Mutating a minibinder against a bacterial DUF4399 domain-containing protein

Target sequence: MNLTSNIMAQPSAKEVRGAAPVVPVKNEPLPKLFVYPPLAGPLKLGQVVIQYRADNVHFVPVYGVGALDVSPRVGHVHVTVDNAAWHWADASGEPIILNGFLPGKHTVLIELADPTHKIIDSKEVSFIIPDVKKG

Starting binder, 73 residues: MKRKRKRPYVRPKQYEDYVVFNVYDKDDRFLFAILKPKRKTKRVVITFEFPDGTIGIARIDENEGELVLIEEE

Structure prediction before any mutation:
């Protein structure tokens, strides 16, 4: 009798694995950062427009250890230009827009960070700023 | 007496639809600019982090967006 009642709560694939520990966060999809090449049109004019997005992380300006428990995950990016020792934070998810570079090769490193600024993923893009004066 | 900088710095400049954060190295050489569109709010803030843990804040406010670098003590 109770066996047939328990069939109403039939085990799923999750229940077959259901002896899992209390740390289900380990089973969440891994965060992943995607960074696209700078837009070609603006780049011809020396403007750098870099689009990016993340899977399994929501961009919000919320910080601190208490925000680590939020689901779905929250975070932001760190942006470093030309391997500088410093960076800035951006939690908007909007394209990174840079200009005024000297002609030549430059790099931008974008790091996906959790609310405590620990790095989860990173991508680097390189680009050439044209020399409009042919000098 | 002249002032020597120990860190890169940022000078914000406000325009109608954008704030431009002009970035300079410690030797006053211009490096590049960061462009942030204005939204509904007129407060546009960029937070910098340096290797020693110092936090720099660049923002626009009623003082024409004078750079405010707040160093940890």

The site on this DUF4399 protein is built around two stretches of strand, H87 to D90 and I97 to N99, and the binder pairs with both through backbone hydrogen bonds. In its strand 3, A33 and L35 bond to target N99 and I97; in its strand 4, T47 and E49 bond to target A89 and H87.

Nonpolar binder side chains gather around the target's W86 and W88, with F32 reaching both. Binder K36 and R39 add salt bridges to target D90 and E94, respectively. All structures and outcomes here come from computation, with nothing measured at the bench. Each variant is made from, and compared with, the best design so far, called the baseline.

1. R29E/L69V scores level with the starting design, which remains the baseline. Neither loop position 29 nor position 69 in strand 6 keeps a contact with the target before or after mutation, which probably explains why even a charge reversal goes unnoticed.

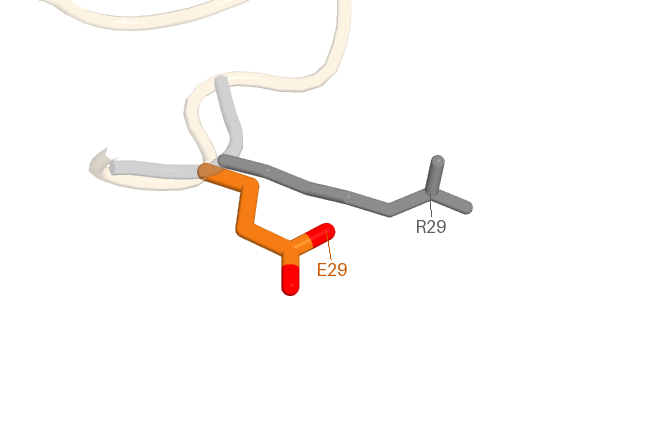
R29E has no target residue near enough to draw; in the close-ups, the old side chain is gray, the new one orange and any target residues blue. Here and below, any dashes link polar atoms that lie close in one sampled model; a bond that most other predictions lack is treated as absent in the text.

2. P8V/A33R leaves predicted affinity about where it was and is not kept. Valine at loop position 8 rests against target W86, as proline does. R33 retains the backbone bond to target N99 and adds packing and another hydrogen bond there, but these bring the pair no net benefit.

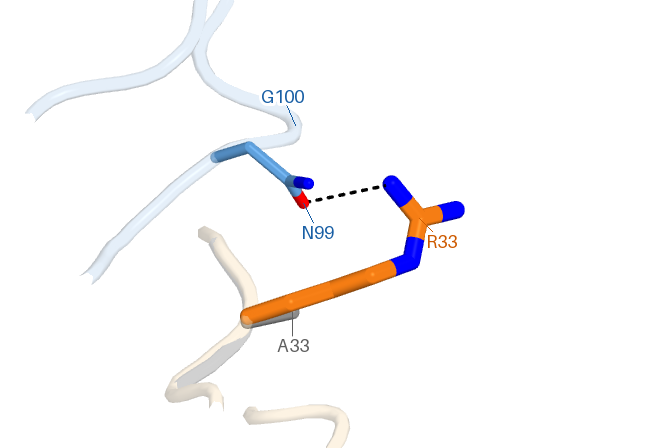
A33R with target N99 and G100.

3. R59K ties with the baseline and is set aside. One positive side chain replaces another in strand 5, and neither engages the target in a lasting way.

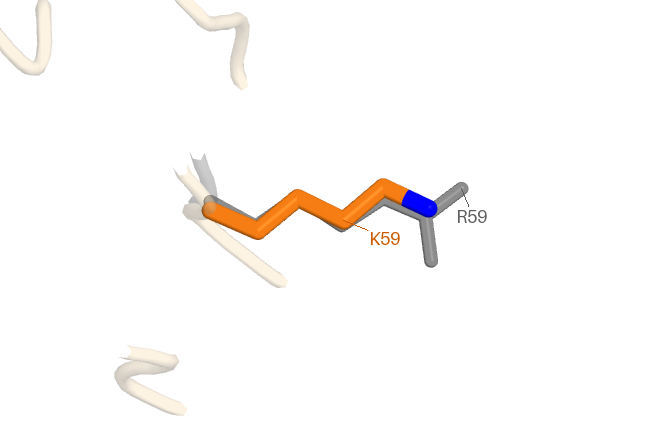
R59K, with no target residue close enough to show.

4. V45P outperforms the baseline in silico and replaces it. Position 45 lies in the loop leading into strand 4, where valine has no stable target contact and proline only grazes target A89. Elsewhere, binder K36 gains a hydrogen bond to target S92, and binder P51 comes to rest on target W86. Proline restricts the backbone, so the benefit plausibly comes from a loop shape that seats the surrounding interface better.

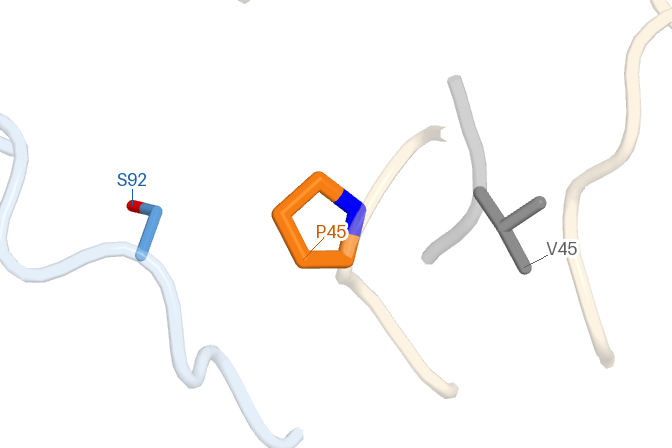
V45P near target S92, with the old binder laid onto the new pose.

5. A33H makes no appreciable difference to predicted affinity, so alanine stays. Histidine keeps the backbone bond to target N99 and also leans against that residue, while binder I46 picks up contact with target D90. As with arginine, a larger side chain touching N99 does not translate into a better design.

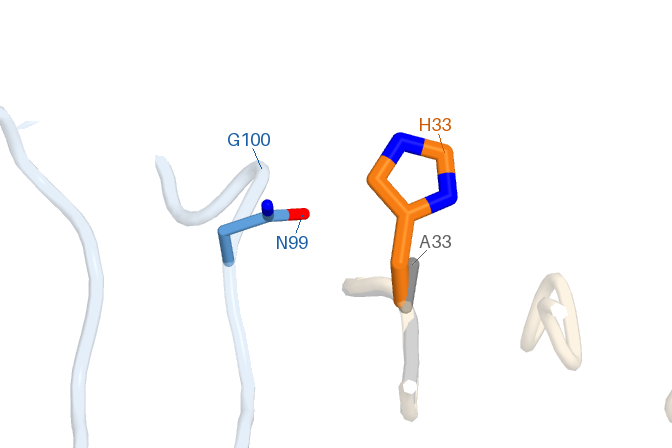
A33H beside target N99 and G100.

6. With A33S/G56L, predicted affinity rises, and both mutations enter the baseline. The contacts do not explain why: serine makes the same backbone bond to target N99 as alanine, and position 56 in strand 5 has no persistent target contact as either glycine or leucine. Replacing a flexible glycine could steady the binder's sheet, but neither mutation is tested alone, so the credit cannot be assigned.

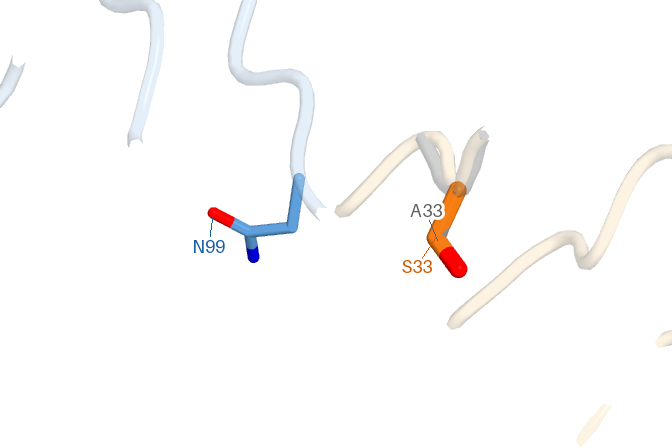
A33S next to target N99.

7. L35I performs on a par with the baseline in silico and is dropped. Both isomers lie against target I97 and hydrogen-bond to its backbone, so this strand 3 position seems indifferent to where the side chain branches.

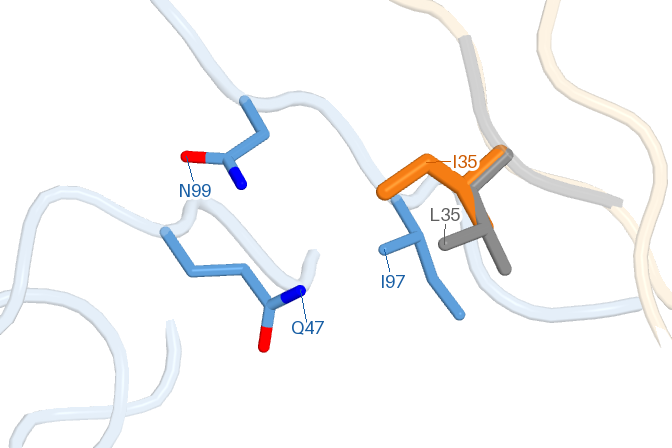
L35I with target Q47, I97 and N99.

8. F32Y has little effect on predicted affinity, and phenylalanine is retained. Tyrosine still reaches from strand 3 to target V81, W88, L98 and F101, although the contact with W86 is lost. Keeping an aromatic ring in this hydrophobic patch apparently preserves enough packing for the added hydroxyl to be tolerated.

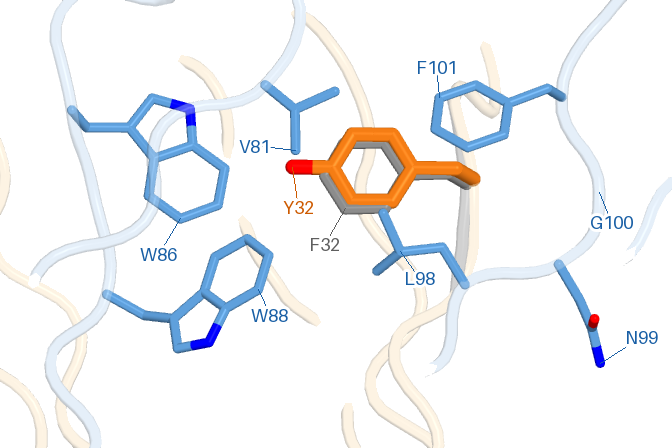
F32Y among target V81, W86, W88, L98, N99, G100 and F101.

9. P8F/F32K scores far below the baseline and is discarded. In the baseline, P8 touches target W86, and F32 sits among target V81, W86, W88, L98 and F101. The variant cannot be placed reliably on the target, so there are no new contacts to read. The likeliest cause is the exchange of an aromatic ring for a charged lysine, which is costly to bury among nonpolar groups. A bulky phenylalanine at position 8 could also crowd W86, however, and the two effects are not separated.

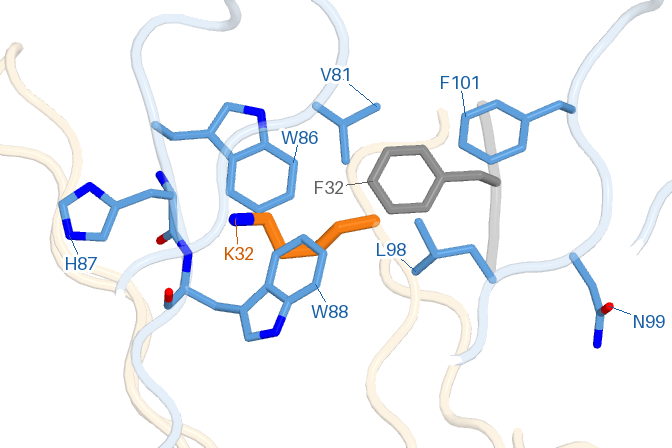
F32K, with the variant laid onto the earlier design's pose, among target V81, W86, H87, W88, L98, N99 and F101.

10. Predicted affinity holds steady with F30N, which is not adopted. The loop phenylalanine lies against target G100, whereas asparagine finds no lasting partner. That contact therefore appears to contribute little, despite the size of the ring.

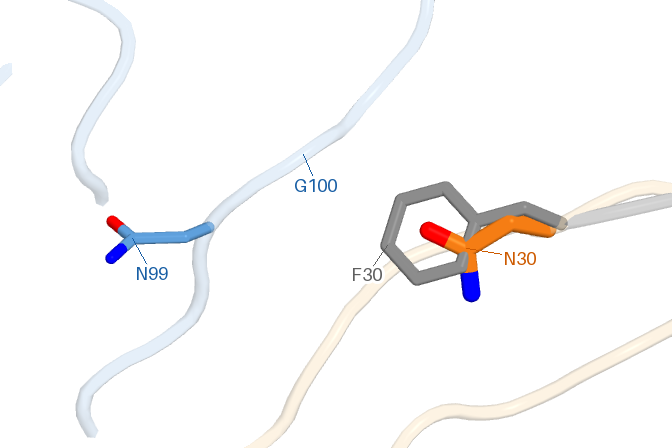
F30N near target N99 and G100.

11. V23L matches the baseline in silico, and valine stays in strand 2. Leucine still meets target W86, but binder F48 loses its own contact with that tryptophan. The larger side chain may simply redistribute the packing around the ring.

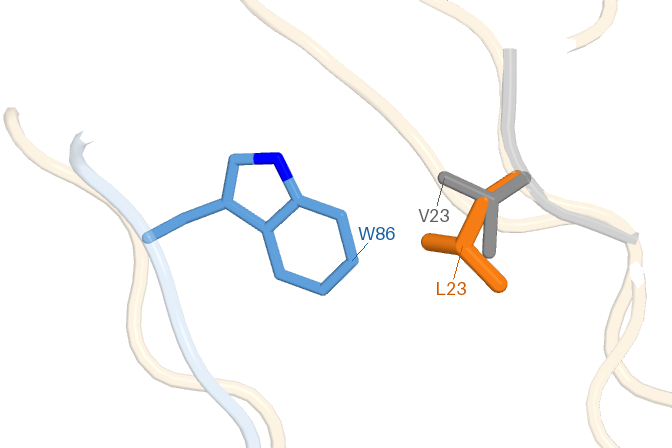
V23L beside target W86.

12. E49I scores about the same as the baseline and is not carried forward. Isoleucine gives up glutamate's side-chain hydrogen bond to target H87 while preserving the backbone bond and the packing against it. This suggests that the side-chain bond is dispensable, or that isoleucine's preference for strands makes up for it.

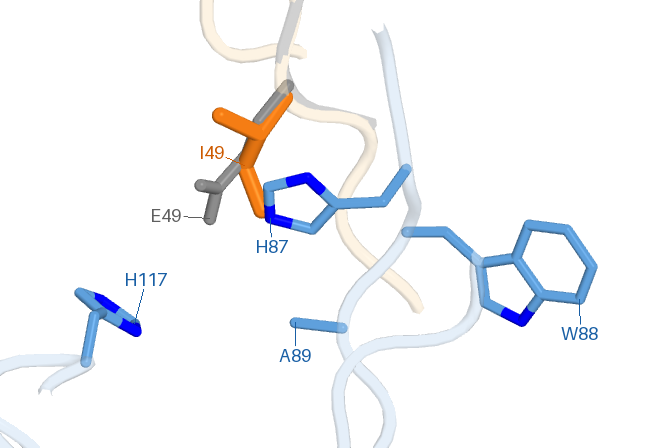
E49I with target H87, W88, A89 and H117.

13. T47E is also neutral for predicted affinity, so threonine remains. Either residue holds target A89 through a backbone hydrogen bond, which probably explains why this strand 4 position accepts a longer, charged side chain.

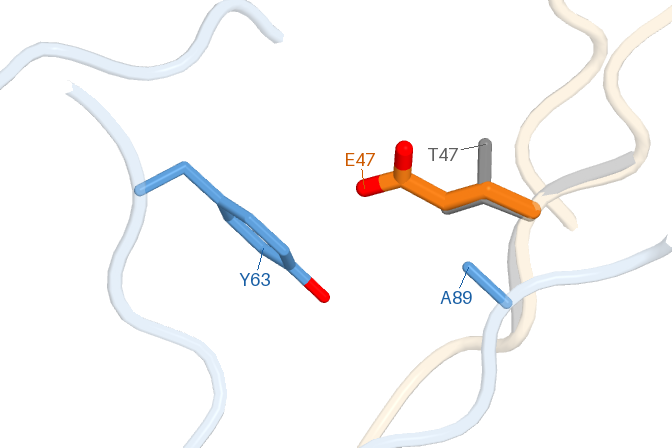
T47E near target Y63 and A89, with the old binder laid onto the new pose.

14. K40V scores above the baseline and is carried forward. In the baseline, this helix 1 lysine both lies against target E94 and forms a salt bridge with it. Valine keeps the packing, and binder R43 now forms a bridge to E94. Removing the lysine thus leaves the glutamate with a positive partner, and the gain may reflect a more favorable arrangement in which a compact side chain packs while arginine supplies the charge.

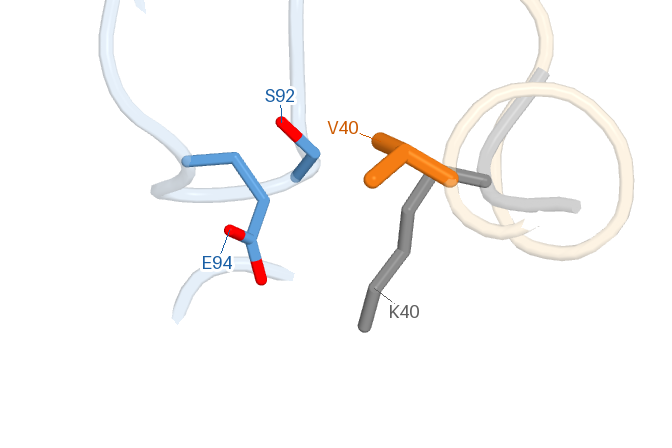
K40V with target S92 and E94.

15. L31M/R43S leaves predicted affinity essentially unchanged, and neither mutation is kept. Methionine in strand 3 only brushes target G100 and F101, as leucine does. Serine loses the salt bridge to target E94, while binder I46 gains contact with target D90. Unless the other changes compensate, the R43 bridge is worth little, which cautions against treating it as the whole explanation for K40V.

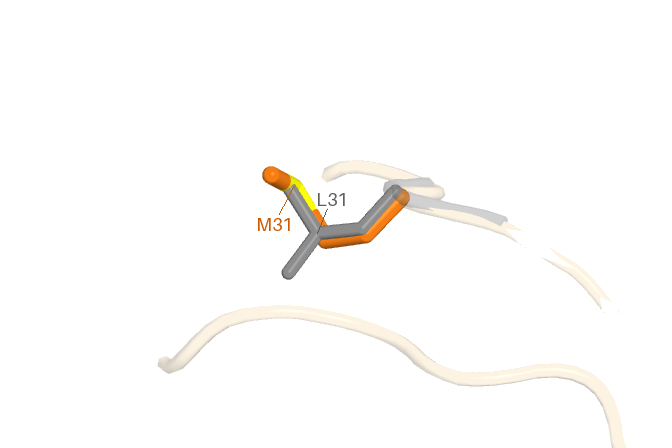
L31M, with no target residue within drawing range.

16. With the reversion P45V, predicted affinity falls, so proline stays. Valine skims target A89, D90 and A91, where proline skims only A89, but neighboring contacts suffer: binder V44 comes off target A91 and S92, and binder R43 loses its bridge to E94. Together with variant 4, this supports the idea that proline helps by shaping the loop and positioning other residues.

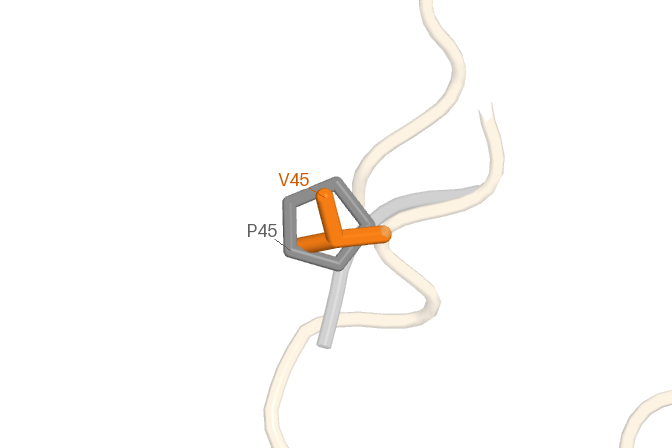
P45V, with no target residue near enough to appear.

The best design is variant 14, which carries A33S/K40V/V45P/G56L. It scores far above the starting binder, and its interface is predicted with confidence.

Final binder: MKRKRKRPYVRPKQYEDYVVFNVYDKDDRFLFSILKPKRVTKRVPITFEFPDGTILIARIDENEGELVLIEEE

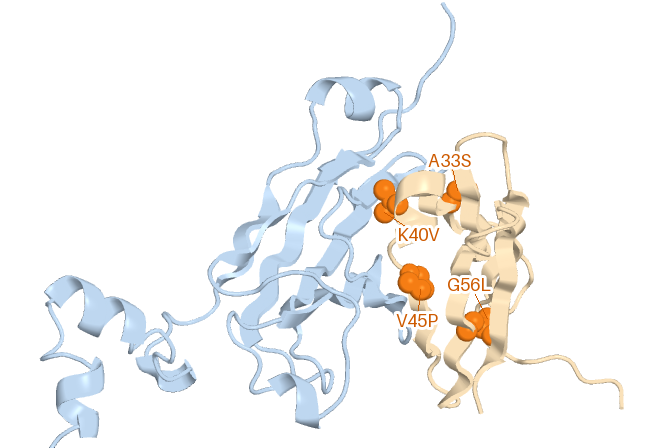
The whole final complex, with the target pale blue, the binder pale orange and the side chains that differ from the start as orange spheres.

Against this target, the predictions favor a binder that pairs with both target strands and covers the hydrophobic surface around W86 and W88. Binder positions 33, 35, 47 and 49 supply the backbone hydrogen bonds and tolerate the side-chain changes tried, so their main requirement seems to be holding the strand geometry. Position 32 suits an aromatic ring, either phenylalanine or tyrosine. Nonpolar binder residues complete the cover, with I34, I46 and F48 on target W88, and P8, V23, F50 and P51 on target W86.

Along the target's D90 to E94 stretch, the predictions favor proline at binder position 45 and valine over lysine at 40. Binder V44 packs against target A91 and S92, while K36 and R43 pair with target D90 and E94, though R43 appears replaceable. Binder S33 and L56 are best kept together, since their benefit is seen only as a pair. Larger side chains reaching for target N99 offer no evident gain. The changes to avoid are a return to valine at 45 and, above all, lysine at 32 combined with phenylalanine at 8, where a charge in the hydrophobic patch is the likelier problem.